A leucine on a helix, near a strand with backbone available for pairing, was the landmark of this site on an antibiotic biosynthesis monooxygenase from Microbacteriaceae. The binder was a 120-residue nanobody. All structures and binding effects here were computed, and only experiments could confirm them.

Target sequence: MFLTIARYTISAGNERTVLELVSELEAASREEEGCISFDAYLKTGDAQQLVLLERYESAAAFETHRASPHFERLVLGRIVPLLAARTVESFTLPEV

Starting nanobody: EVQLVESGGGVVQPGGSLRLSCAASGFTDIKDAMFWYRQAAGIERELIARIEGDGDTGYVDSVKGRFTISRDNSENTMYLQMNSLRAEDTGLYYCAKEVTYGGYNYGAIWGQGTLVTVSS

The two are predicted to dock like this:
Amino acid sequence: MFLTIARYTISAGNERTVLELVSELEAASREEEGCISFDAYLKTGDAQQLVLLERYESAAAFETHRASPHFERLVLGRIVPLLAARTVESFTLPEV
Amino acid sequence: EVQLVESGGGVVQPGGSLRLSCAASGFTDIKDAMFWYRQAAGIERELIARIEGDGDTGYVDSVKGRFTISRDNSENTMYLQMNSLRAEDTGLYYCAKEVTYGGYNYGAIWGQGTLVTVSS
């Protein structure tokens, strides 16, 4: 199992727009065969801080997600230019 | 620190060609993805092309077949060959880069932009 944690710092004034785009991203990503879950959370007390928890079957499934038309259109095309900062951490989880 | 410097912008007639360059300096990983964005007056910055560390490329539909992104990892430089330029291609062209450090991917780091004007 492959876990990613994306942290967005949303540029001031773009919070609503980014949340709407992330909602579209959630819906499209959940339709991917290798996407197990995709959920976004706002930081308590800070509407500019958004965390995305993403689970994929494998690292290859995450690469497929990054290569998808919805990632290109939504993440690269719309969301990234509206962020002051973005980080992604990735973890391979042991299988039981 | 990572710095990106764009060059090659200028004034060109419709149907003409330009080649943009983006030189990366400072701590960089040649496996990190790089991107070209553009911004016309009064419009949000838009992605136009990307190139992955393995050389795999992607383009938005409005530039497919006209623009070619490439990279020279030995020079830490990315290029955008722009052919069959149109008036709607006028804008400020930005280089952008992901940066990987440890287990983290940071993005995007931006250049200052280079101006492309397509006018008769």

Residues were numbered sequentially along each chain, without an antibody scheme. Initially, binder Phe35, Tyr37 and Leu47 gathered around that leucine, target Leu76. Binder Arg50 and Glu98 formed salt bridges with target Glu72 and Arg66, respectively, while the CDR3 loop ran along the target strand from Arg86 to Glu89. Each candidate was compared with the parent sequence, meaning the best design up to that point.

Carrying leucine in place of Gly103 and serine in place of Ala108, the binder was predicted to roughly match the parent sequence. Leu103 found no lasting partner, while Ser108 hydrogen-bonded to target Arg86. The pose shifted, and the backbone bond to target Val88 passed from binder Asn105 to Tyr106. Gains and losses may have cancelled, and neither substitution was kept.

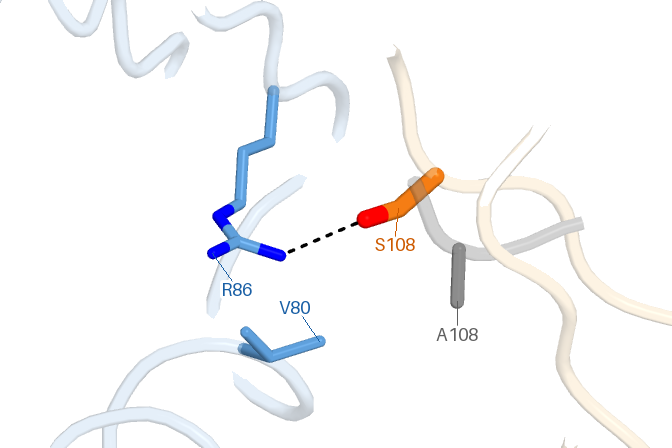
Serine in place of Ala108 near target Val80 and Arg86, with the old side chain gray, the new one orange and target residues blue. Here and below, any dashes link polar atoms that lie close in one sampled model; only those that persist from model to model count as bonds in the text.

Engineered into the parent sequence, isoleucine in place of Arg50 and methionine in place of Gly103 greatly loosened predicted binding. No reliable pose emerged. Isoleucine could not reproduce the salt bridge from CDR2 to target Glu72, a plausible cost, though inseparable from that of methionine.

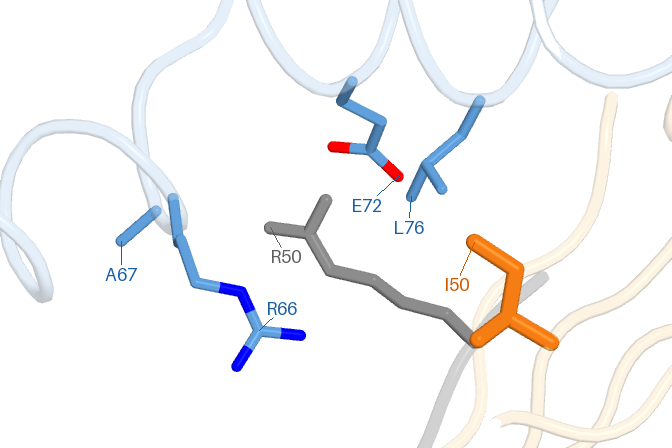
Isoleucine in place of Arg50, with target Arg66, Ala67, Glu72 and Leu76.

On the helix-facing side, asparagine in place of Phe35 and glutamine in place of Arg50 sharply weakened modelled binding. The complex was too uncertain to read, but the substitutions removed both a ring that had covered target Leu76 and the charge that had paired with target Glu72.

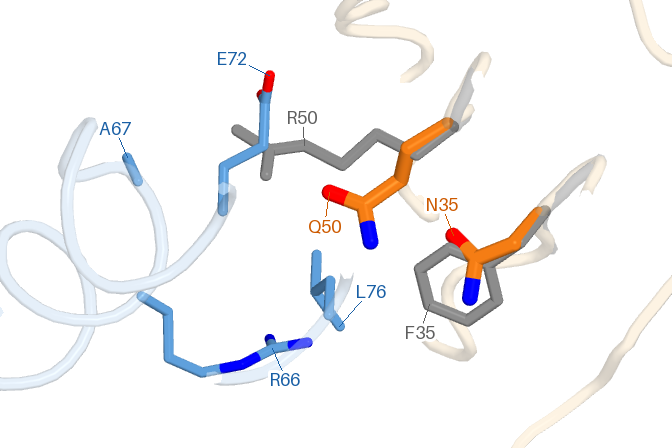
Glutamine in place of Arg50 and asparagine in place of Phe35, overlaid on the parent's pose beside target Arg66, Glu72 and Leu76.

For the candidate with tyrosine in place of Phe35 and glutamate in place of Asn105, binding was expected to deteriorate severely. The original residues had rested on target Leu76 and paired with the backbone of target Val88. Without a trustworthy new pose, contacts could not show which substitution was responsible.

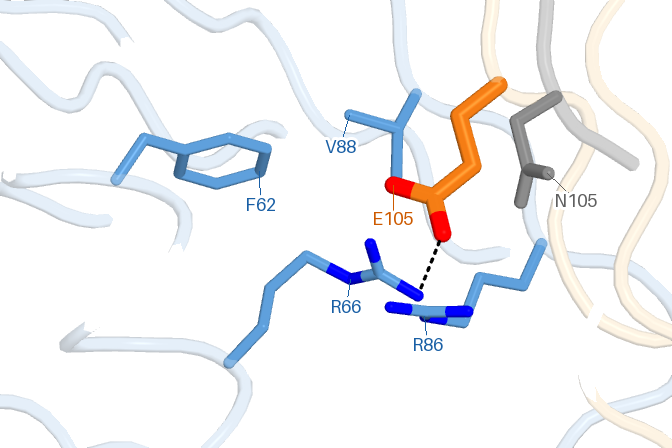
Glutamate in place of Asn105, with target Phe62, Arg66, Arg86 and Val88.

The candidate with isoleucine in place of Tyr104 showed improved predicted binding and became the parent sequence. This CDR3 position gave up a hydrogen bond to target Glu89 but still packed against it, and now reached target Thr87 too. Beta-branched side chains favor extended backbones, which may have suited a segment lying along a strand.

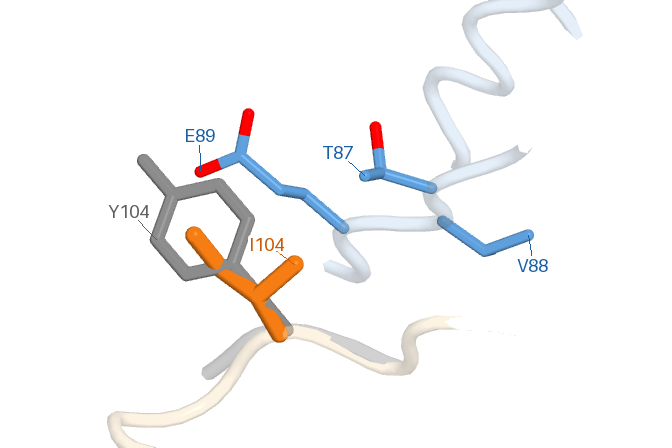
Isoleucine in place of Tyr104, with target Thr87, Val88 and Glu89.

Carrying tyrosine in place of Phe35 and proline in place of Ala108, the binder formed a stronger computed interaction, and both were retained. In CDR1, Tyr35 stayed against target Leu76. Pro108 settled onto target Val80, which alanine had only grazed. Binder Trp110 joined it there, and the Gly107 backbone gained a hydrogen bond to target Arg86. Proline may have steadied the loop, although its effect was not isolated.

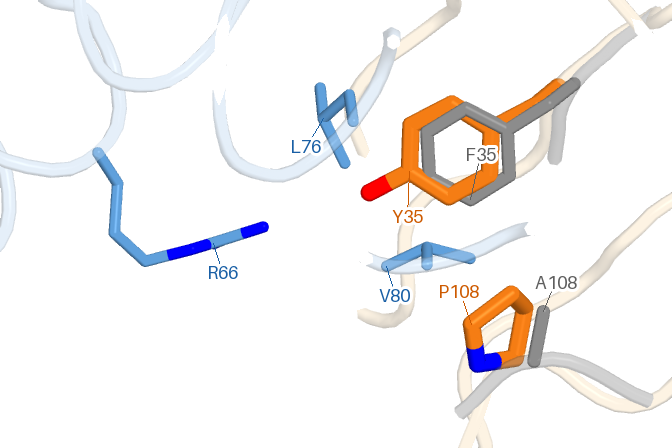
Tyrosine in place of Phe35 and proline in place of Ala108, with target Arg66, Leu76 and Val80.

Introduced into this parent sequence, tryptophan in place of Arg50 loosened predicted binding. The salt bridge to target Glu72 became simple packing, and a bulky neutral ring was probably poor compensation beside a carboxylate.

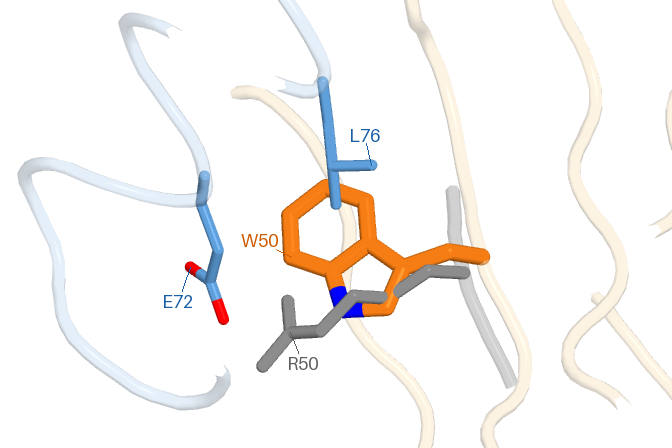
Tryptophan in place of Arg50, with target Glu72 and Leu76.

In CDR1 and CDR3, asparagine in place of Tyr35 and isoleucine in place of Tyr106 greatly weakened modelled binding. The rings had lain against target Leu76 and Thr87, respectively. Losing their broad surfaces may have mattered, but the binder could not be placed with confidence.

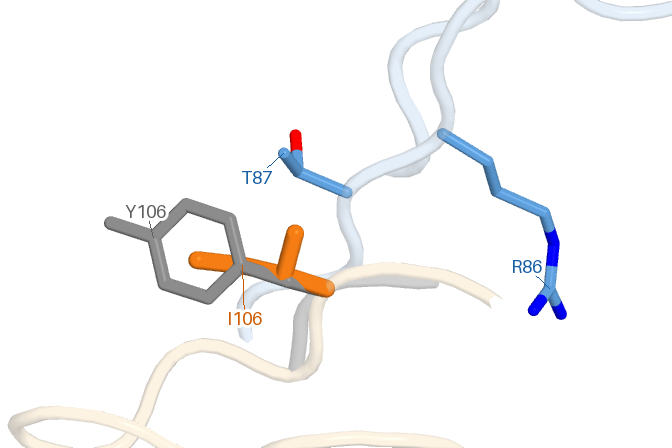
Isoleucine in place of Tyr106, with target Arg86 and Thr87.

With leucine in place of Tyr35, glutamine in place of Glu98 and tryptophan in place of Gly107, binding was expected to deteriorate markedly. Leu35 still touched target Leu76, while Gln98 reduced the salt bridge with target Arg66 to a hydrogen bond. Trp107 packed against target Leu76 and Arg86 and kept its backbone pairing, but lost glycine's additional bond to that arginine. Extra packing evidently did not guarantee a better prediction.

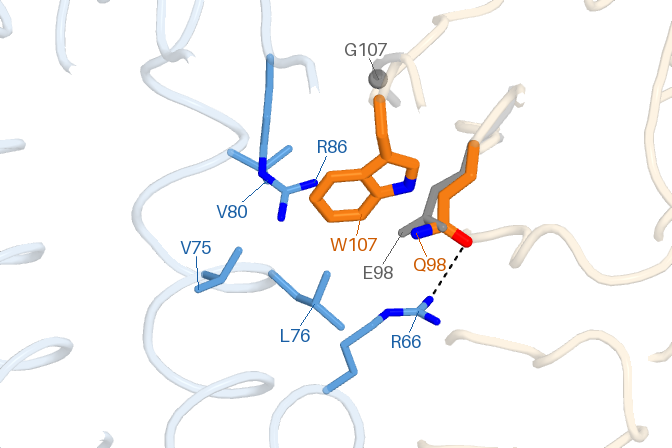
Tryptophan in place of Gly107 and glutamine in place of Glu98, with target Arg66, Leu76 and Arg86.

The candidate with tyrosine in place of Arg50, threonine in place of Glu98 and asparagine in place of Gly103 showed improved computed binding and became the parent sequence. Tyr50 hydrogen-bonded to target Glu72 and packed against both it and Leu76. Asn103 bonded to the backbone of target Ser90, extending the strand pairing. Together these perhaps outweighed the loss of the original salt bridges, with Thr98 left unpartnered, and of Ile104's contact with target Thr87.

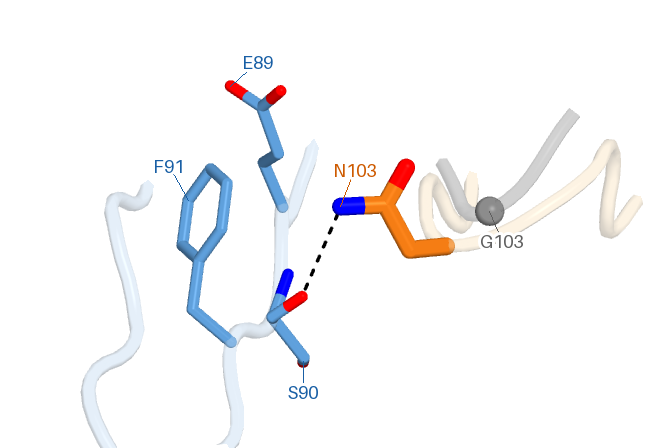
Asparagine in place of Gly103, with target Glu89, Ser90 and Phe91.

Carrying phenylalanine in place of Tyr50, the binder formed a weaker predicted interaction. The ring still met target Glu72 but lost its hydrogen bond there and its contact with target Leu76. The hydroxyl may therefore have helped position the ring.

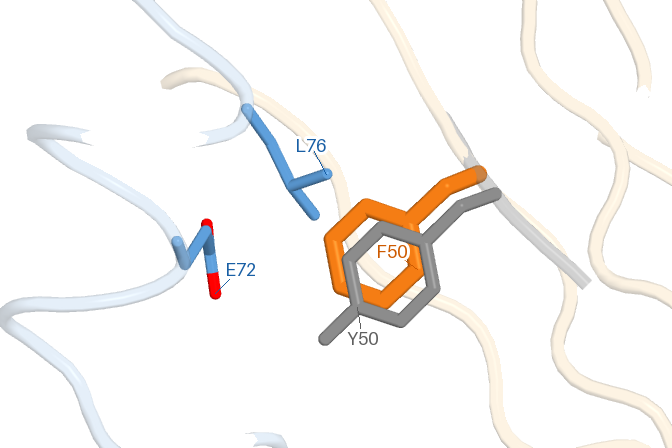
Phenylalanine in place of Tyr50, with target Glu72 and Leu76.

Built into the parent sequence, valine in place of Ile104 and glutamine in place of Gly107 loosened modelled binding considerably. Val104 packed against target Thr87 as well as Glu89. Gln107 kept only the backbone pairing with target Arg86, and binder Trp110 left target Val80. As with tryptophan earlier, a side chain at 107 may have disturbed the loop, though neither was tested alone.

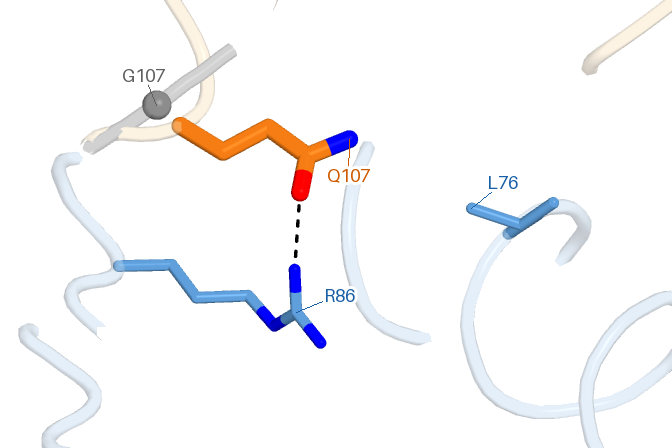
Glutamine in place of Gly107, with target Leu76 and Arg86.

In CDR2 and CDR3, valine in place of Tyr50 and tyrosine in place of Asn105 greatly weakened predicted binding. Tyr105 added packing against target Phe62, Arg66 and Val88 and a hydrogen bond to Arg86. However, the short Val50 lost hold of target Glu72 and Leu76, and the parent's salt bridge between binder Glu52 and target Arg66 disappeared. Those losses apparently dominated.

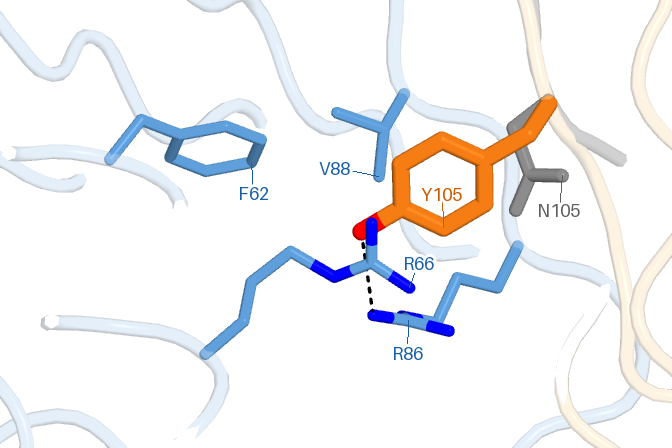
Tyrosine in place of Asn105, with target Phe62, Arg66, Arg86 and Val88.

For the candidate with methionine in place of Tyr50 and threonine in place of Ile104, expected binding persisted about unchanged, so the parent sequence stayed. Thr104 preserved packing against target Glu89. Flexible Met50 reached target Glu72 and Leu76 without a hydrogen bond, suggesting that spanning both mattered more than the bond itself.

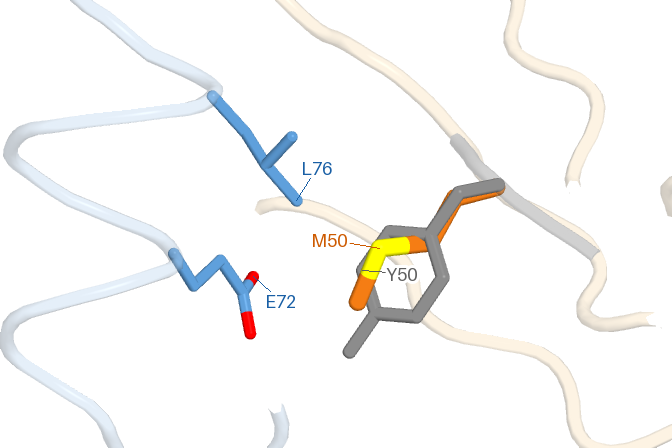
Methionine in place of Tyr50, with target Glu72 and Leu76.

The candidate with arginine in place of Glu52 and glycine in place of Asn103 showed reduced computed binding. The charge reversal exchanged a salt bridge to target Arg66 for packing against Ala67, while glycine let go of target Ser90 and merely brushed Val88. Either loss could have explained the decline.

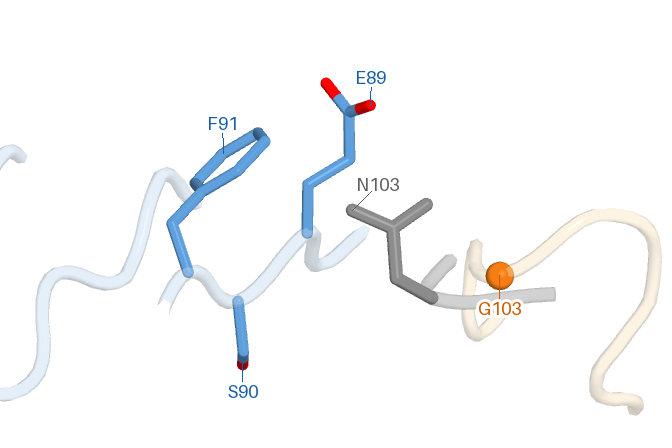
Glycine in place of Asn103, with target Glu89, Ser90 and Phe91.

Carrying histidine in place of Tyr50 and leucine in place of Asn105, the binder formed a stronger predicted interaction, and both went forward. His50 preserved the hydrogen bond to target Glu72 and the packing against it and Leu76. Leu105 kept the backbone bond to target Val88 and added hydrophobic contact with it, a plausible but unisolated source of the gain.

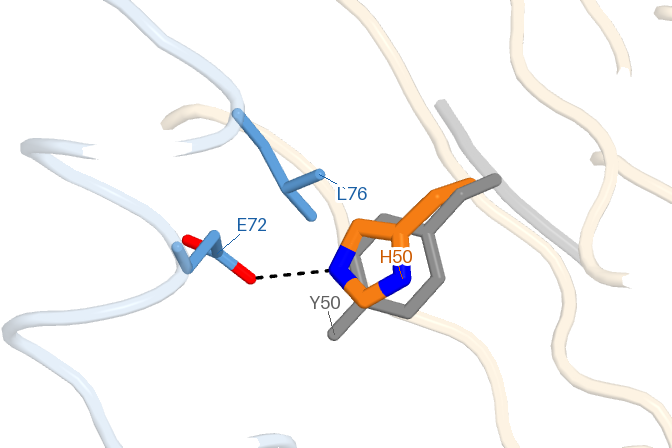
Histidine in place of Tyr50, with target Glu72 and Leu76.

Engineered into that parent sequence, lysine in place of Gly58, threonine in place of Leu105 and tyrosine in place of Pro108 loosened modelled binding. In CDR2, Lys58 bonded to the backbone of target Ala67, while Tyr108 reached target Arg86 as well as Val80. These gains seemingly failed to repay the lost packing of position 105 on target Val88 and of His50 on target Glu72, along with Gly107's additional bond to target Arg86.

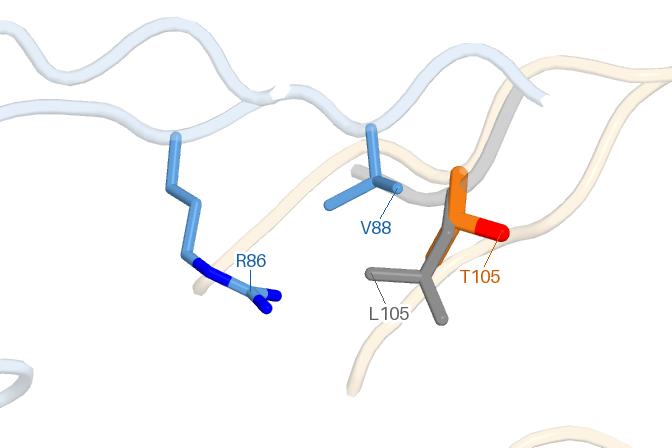
Threonine in place of Leu105, with target Arg86 and Val88.

Along the paired strand, aspartate in place of Leu105 weakened predicted binding. The backbone bond to target Val88 survived, but the packing there vanished, as did Gly107's additional bond to target Arg86. A short, charged side chain probably suited this nonpolar neighbor less well.

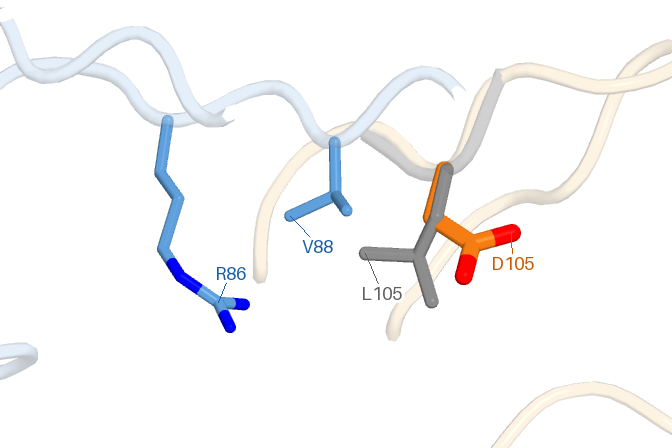
Aspartate in place of Leu105, with target Arg86 and Val88.

The best design overall carried Tyr35, His50, Thr98, Asn103, Ile104, Leu105 and Pro108. Its predicted binding was far better than that of the start, and its interface was modelled with confidence.

Final nanobody: EVQLVESGGGVVQPGGSLRLSCAASGFTDIKDAMYWYRQAAGIERELIAHIEGDGDTGYVDSVKGRFTISRDNSENTMYLQMNSLRAEDTGLYYCAKTVTYGNILYGPIWGQGTLVTVSS

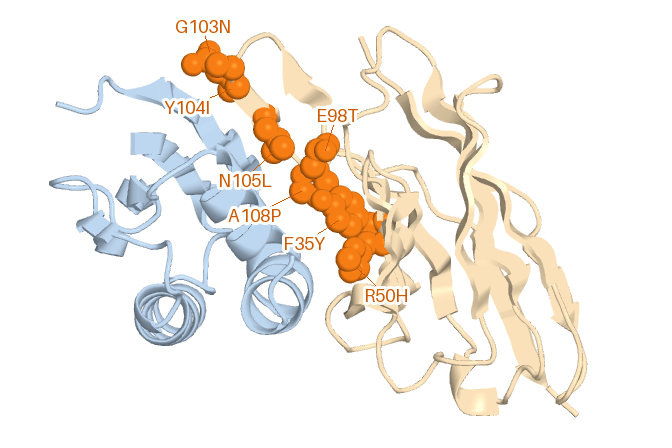
The whole final complex, with the target pale blue, the binder pale orange and side chains that differ from the start as orange spheres.

On the helical side, the predictions favored surrounding target Leu76 with an aromatic residue at binder position 35 and the framework's Tyr37 and Leu47. Position 50 did best when it spanned target Glu72 and Leu76, as histidine, tyrosine and methionine did, while binder Glu52 supplied an acidic partner for target Arg66.

Along the strand, they favored backbone pairing from binder Asn103, Leu105 and Gly107 to target Ser90, Val88 and Arg86. Packing supported it, with a beta-branched residue at 104 against target Glu89, Leu105 against Val88, Tyr106 against Thr87, and Pro108 and Trp110 against Val80. They disfavored tryptophan or phenylalanine at binder position 50 and aspartate at 105. Less certainly, since these came only in combinations, they also argued against losing the ring at 35 or 106, placing valine, isoleucine or glutamine at 50, reversing the charge at 52, or adding a side chain at 107.